Side-chain choices for a minibinder against a bacterial DUF3303 protein

An arginine stands out on a helix of the target, a bacterial DUF3303 domain-containing protein, offering both a charged tip and a long stem to lie against. Around it, the site extends over nonpolar strand residues and loops bearing an aspartate and a tyrosine.

Target sequence: MSDNVLITVFLKHQQDKNLGEINAKLDEGEFWADFPPDGVEVVSWYVMMGIGQVATLSVPPGRLREVNLAIEKKAWGAFSTEFYPTYDFRPVQEKLRADAKAKRAG

Starting binder, 70 residues: SLSARARKIIAALLEEGRENAEEDPGNKSLPRLVIENIGVVLFLASGEFTPEAFQKSLDEARALYDKFLQ

The binder's first helix runs from the target's N-terminus to that arginine, R65, while its second helix crosses from R65 toward target P85 and Y87. All structures and binding changes here come from a model's assessment of each variant's interface, not from measurement. Each mutation is made in, and compared with, the working design, meaning the best so far.

What does L30D do in the binder's second helix? It is computed to be neutral. Binder L30 rests against target R65, whereas aspartate finds no steady partner, despite a charge that could suit arginine. Binder N37 also loses touch with target P85. Leucine stays.

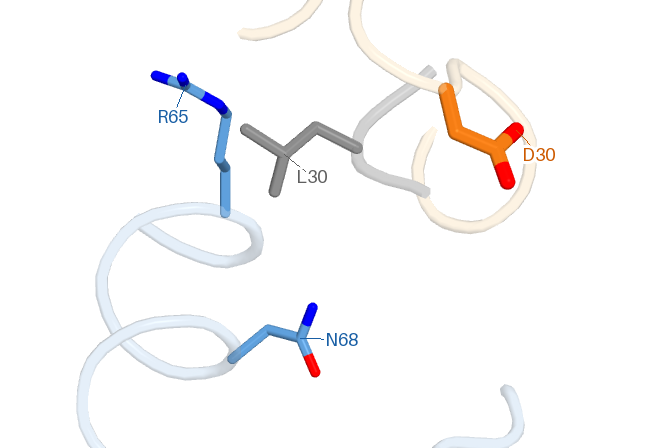
L30D beside target R65 and N68, with the old side chain in gray, the new one in orange and target residues in blue. Only one of the repeated predictions is pictured each time, with dashes for its possible hydrogen bonds; the description keeps to bonds found in a majority of the models.

How does L30Y fare? Predicted binding is about the same. Tyrosine keeps the contact with target R65 and extends to N68, but the wider reach brings no clear gain, and the mutation is not kept.

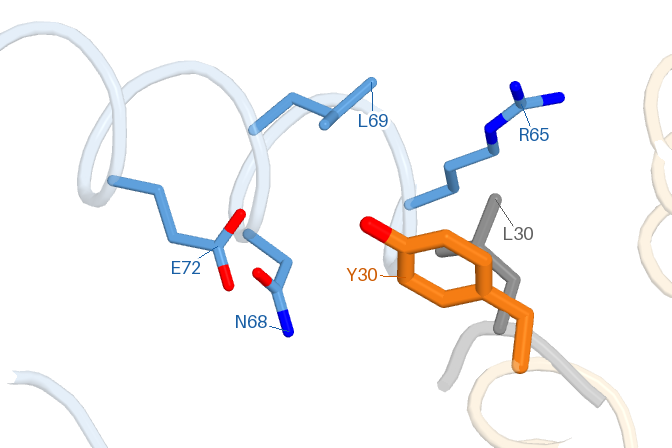
L30Y with target R65, N68, L69 and E72.

What about L44M, farther along the second helix? The computed effect is neutral. Binder L44 lies against target Y87, and the flexible methionine touches both Y87 and V92. Either nonpolar side chain seems to serve, and the working design retains leucine.

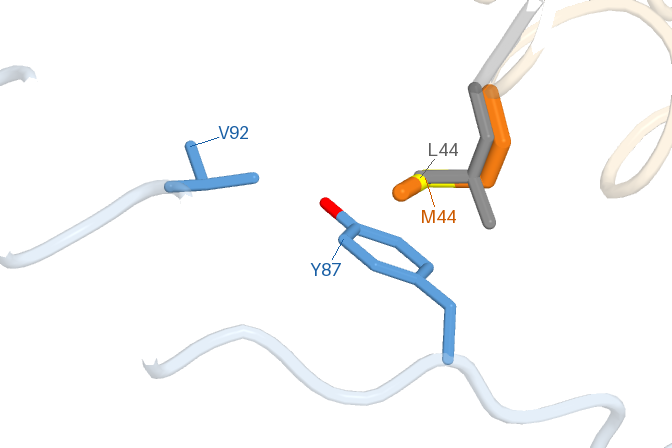
L44M with target Y87 and V92.

What happens with the smaller side chain of L30A? The prediction hardly moves. Alanine only grazes target R65, which suggests that leucine's fuller contact contributes little. The starting sequence remains the working design.

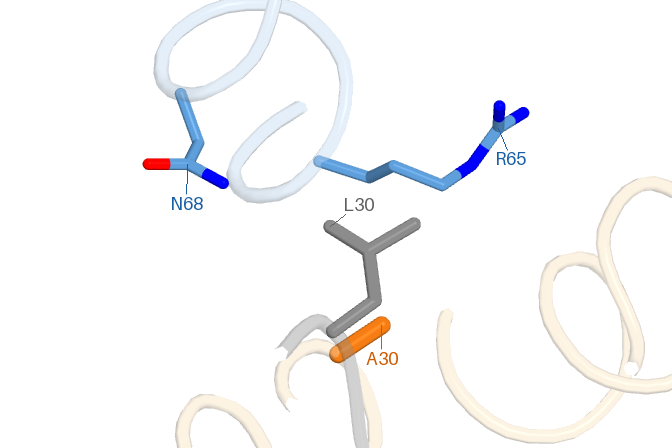
L30A near target R65 and N68.

Does E16L, in the first helix, alter the prediction? Not appreciably. Binder E16 hydrogen-bonds to the backbone of target G62, L64 and R65 and lies along G62, R63 and L64. Leucine touches G62 and L64 but cannot make those bonds, and binder I9 and L13 lose contact with target P61 and L64, respectively. The contacts do not explain why these losses cost so little. E16 stays.

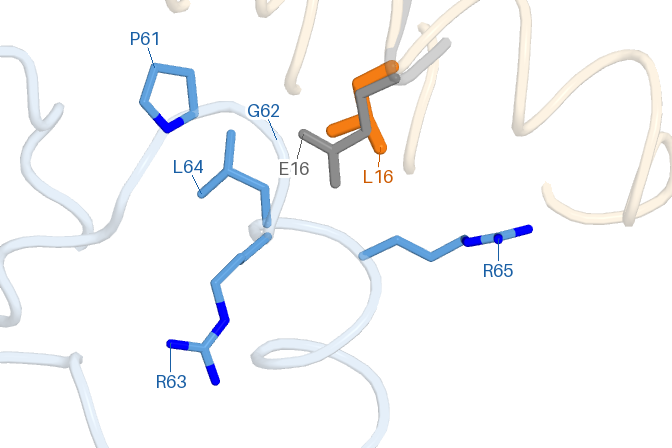
E16L alongside target P61, G62, R63, L64 and R65.

What follows from R5F, early in the first helix? This design is computed to be level with the working design. Binder R5 touches target M1 and D3, hydrogen-bonds to the S2 backbone and forms a salt bridge with D3. Phenylalanine merely rests against D3, and binder K8 loses its own bridge to that residue. New contacts, including a hydrogen bond from binder N27 to target N68, may compensate. R5 is retained.

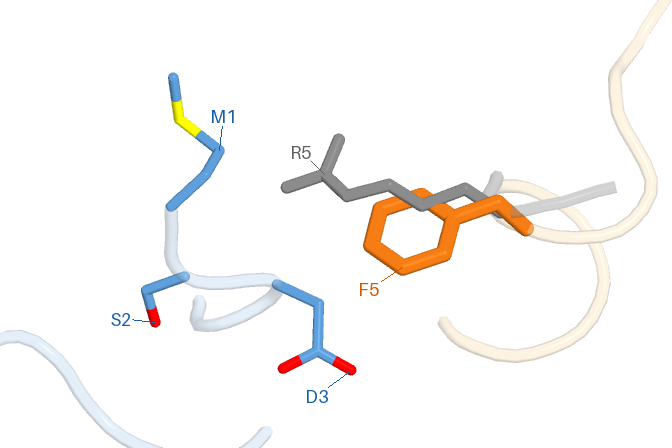
R5F with target M1, S2 and D3.

How does L30F compare? It is computed to be strongly favorable. Where leucine meets only target R65, phenylalanine lies against L64, R65 and N68. Binder E23 also settles against R65, although binder L13 and E16 give up some contact around target G62 and L64. A flat, nonpolar ring probably covers this helix surface better than leucine, alanine or aspartate can. Tyrosine has a ring too, but does not engage L64, perhaps because its hydroxyl demands a different placement. F30 enters the working design.

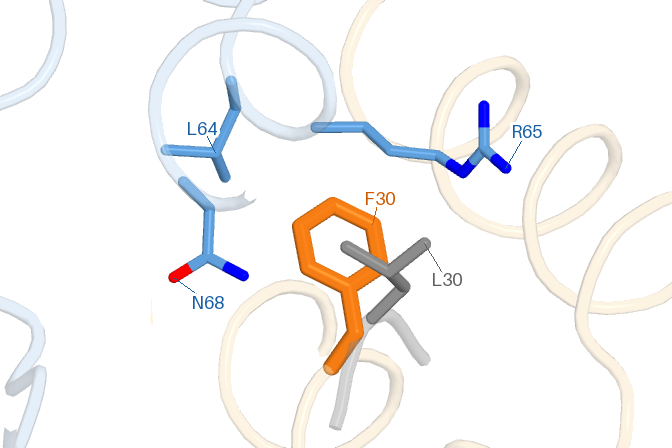
L30F with target L64, R65 and N68.

What comes of K8R, which exchanges one positive side chain for another? The mutation is computed to be favorable. From the first helix, both lysine and arginine form a salt bridge with target D3. Arginine's broad guanidinium group may pair with the carboxylate in a better geometry. Binder E19 also gains a salt bridge with target R65, so the benefit may not be wholly local. R8 is carried forward with F30.

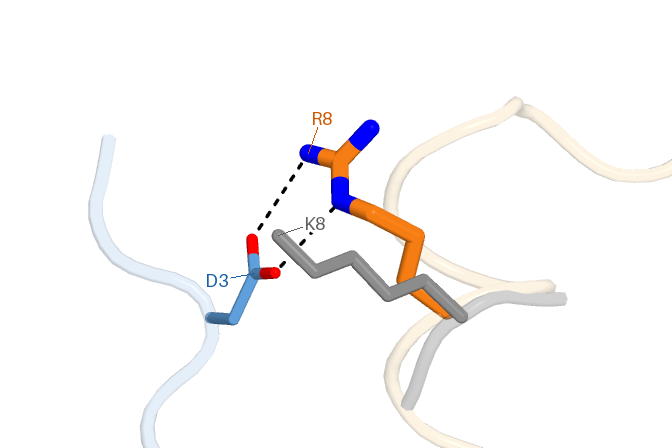
K8R beside target D3.

What is the effect of V40W in the second helix? It is computed to be strongly unfavorable. Valine and tryptophan both contact target Y87, but with tryptophan present, binder F43 no longer does. The bulky indole probably crowds a spot where a compact side chain lets its neighbors reach the tyrosine. The working design keeps V40.

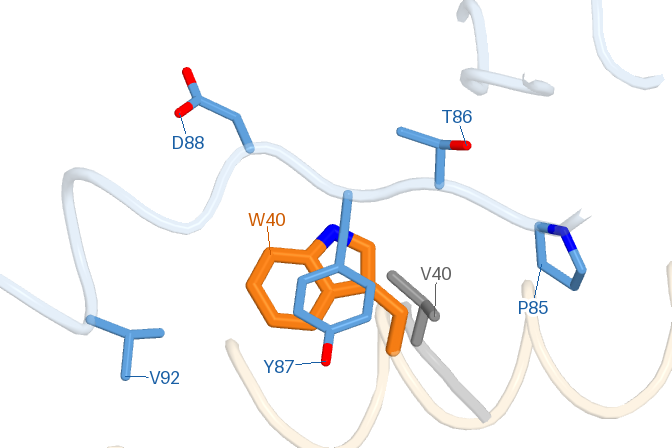
V40W among target P85, T86, Y87, D88 and V92.

How does the design respond to F54E in the third helix? Predicted binding is essentially unchanged. Binder F54 only brushes target Y87, and glutamate has no lasting target contact, so the position appears peripheral to the interface. Binder E19 parts from target R65 and binder L33 from target P85, without evident cost. The mutation is not adopted.

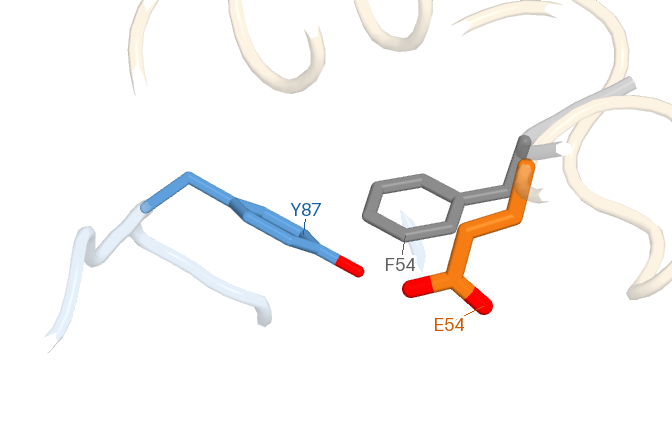
F54E near target Y87.

What does R8V do? The computed result is unfavorable. Binder R8 forms a salt bridge with target D3, while the short, uncharged valine makes no steady contact with the target. Losing the charge pair is the likely cause, and R8 stays.

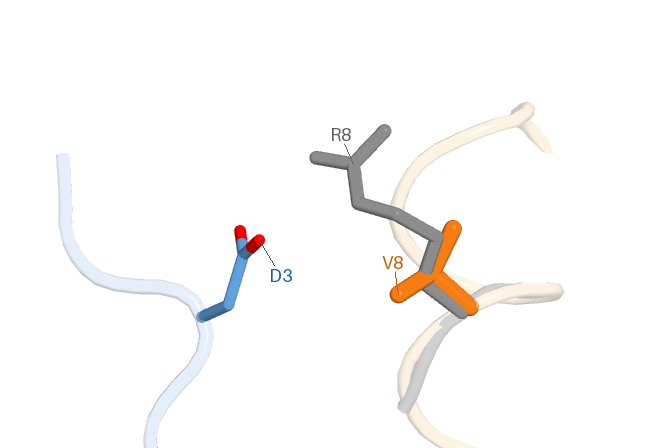
R8V beside target D3.

Where does N20D, in the first helix, leave the design? It is computed to be about where it was. Binder N20 scarcely reaches target R65, whereas aspartate lies against it and forms a salt bridge. Binder E19 loses some contact with the same arginine, so the acidic residues may simply be sharing one partner. N20 remains.

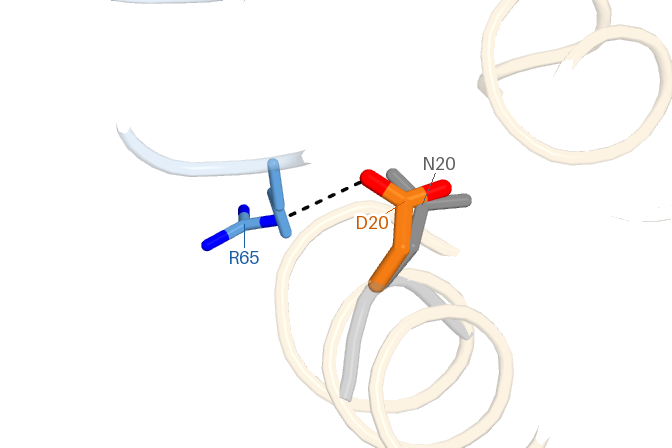
N20D beside target R65.

What happens with F30G? Glycine is computed to be unfavorable by a wide margin. The ring's contacts with target L64, R65 and N68 vanish, and binder E19 loses its bridge to R65. Binder N20 and D24 engage that arginine instead, but apparently cannot replace the covered surface. Glycine may also loosen the second helix. The working design holds on to F30.

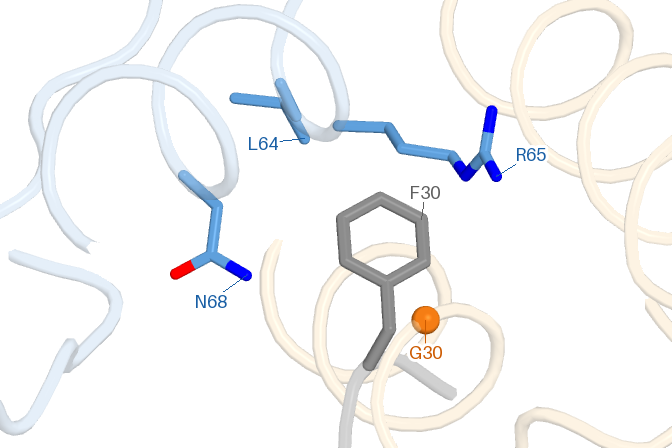
F30G with target L64, R65 and N68.

How does R8I fare? It is computed to be unfavorable. Isoleucine gives up the salt bridge with target D3 and finds no steady contact in exchange. Its agreement with valine suggests that this position needs reach and positive charge, though both beta-branched residues also suit a helix less well than arginine. R8 is kept.

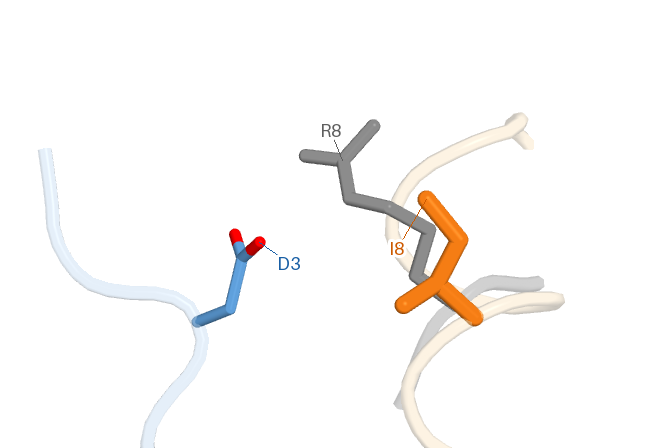
R8I beside target D3.

What about N37T, in the middle of the second helix? The computed change is favorable. In the working design, binder N37 touches target P85, while threonine meets target V5. Binder V40 gains contact with P85 as binder L33 loses it. Threonine's methyl group plausibly suits these nonpolar strand residues better than asparagine's amide does. T37 joins the working design.

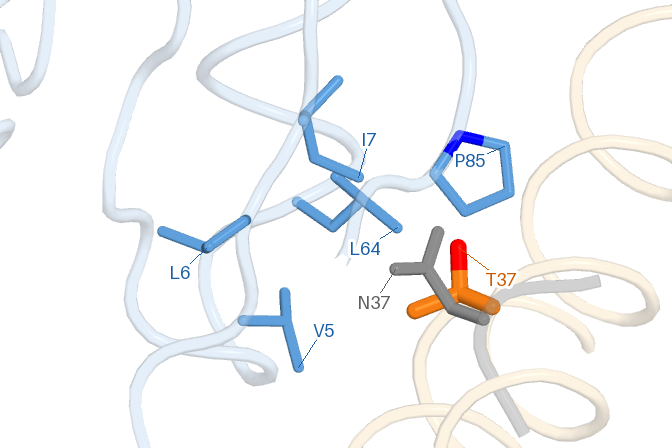
N37T among target V5, L6, I7, L64 and P85.

With T37 in place, what does F30G do? It is again computed to be strongly unfavorable. Glycine replaces none of the ring's contacts with target L64, R65 and N68. Binder E23 no longer lies against R65, nor binder V40 against target P85, although binder N20 and L33 take up those respective partners. T37 does not seem to lessen the need for the ring, and F30 stays.

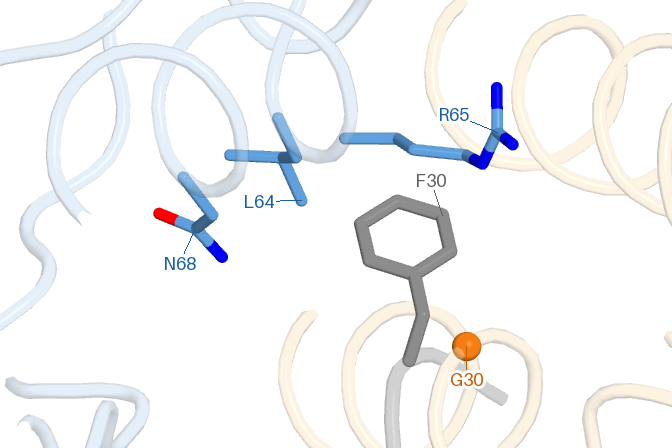
F30G in the T37 design, with target L64, R65 and N68.

The best design overall is K8R/L30F/N37T. It is computed to be far more favorable than the start, and its interface is predicted with confidence.

Final sequence: SLSARARRIIAALLEEGRENAEEDPGNKSFPRLVIETIGVVLFLASGEFTPEAFQKSLDEARALYDKFLQ

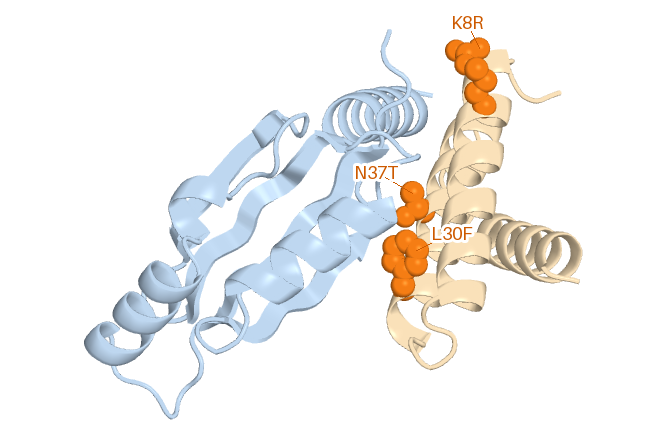
The whole final complex, with the target in pale blue, the binder in pale orange and the side chains that differ from the start as orange spheres.

Against this target, the predictions favor above all a phenylalanine at binder position 30, spread across target L64, R65 and N68. They also favor arginine at binder position 8, paired with target D3, and threonine at position 37, against target V5. A compact valine at binder position 40 shares target Y87 with binder F43 and L44, and methionine does about as well as leucine at position 44.

The modelled interface also places binder I9, A12 and L13 against target P61, binder L33 against target L64, F83 and Y84, and binder F49 against target V92, though these positions are not varied. Some polar contacts seem to matter less than they appear to: binder R5 and E16 each tolerate a nonpolar replacement in the starting design, and an extra salt bridge from position 20 to target R65 brings no predicted gain. The changes to avoid, by these predictions, are glycine at binder position 30, tryptophan at position 40, and valine or isoleucine in place of the positive charge at position 8.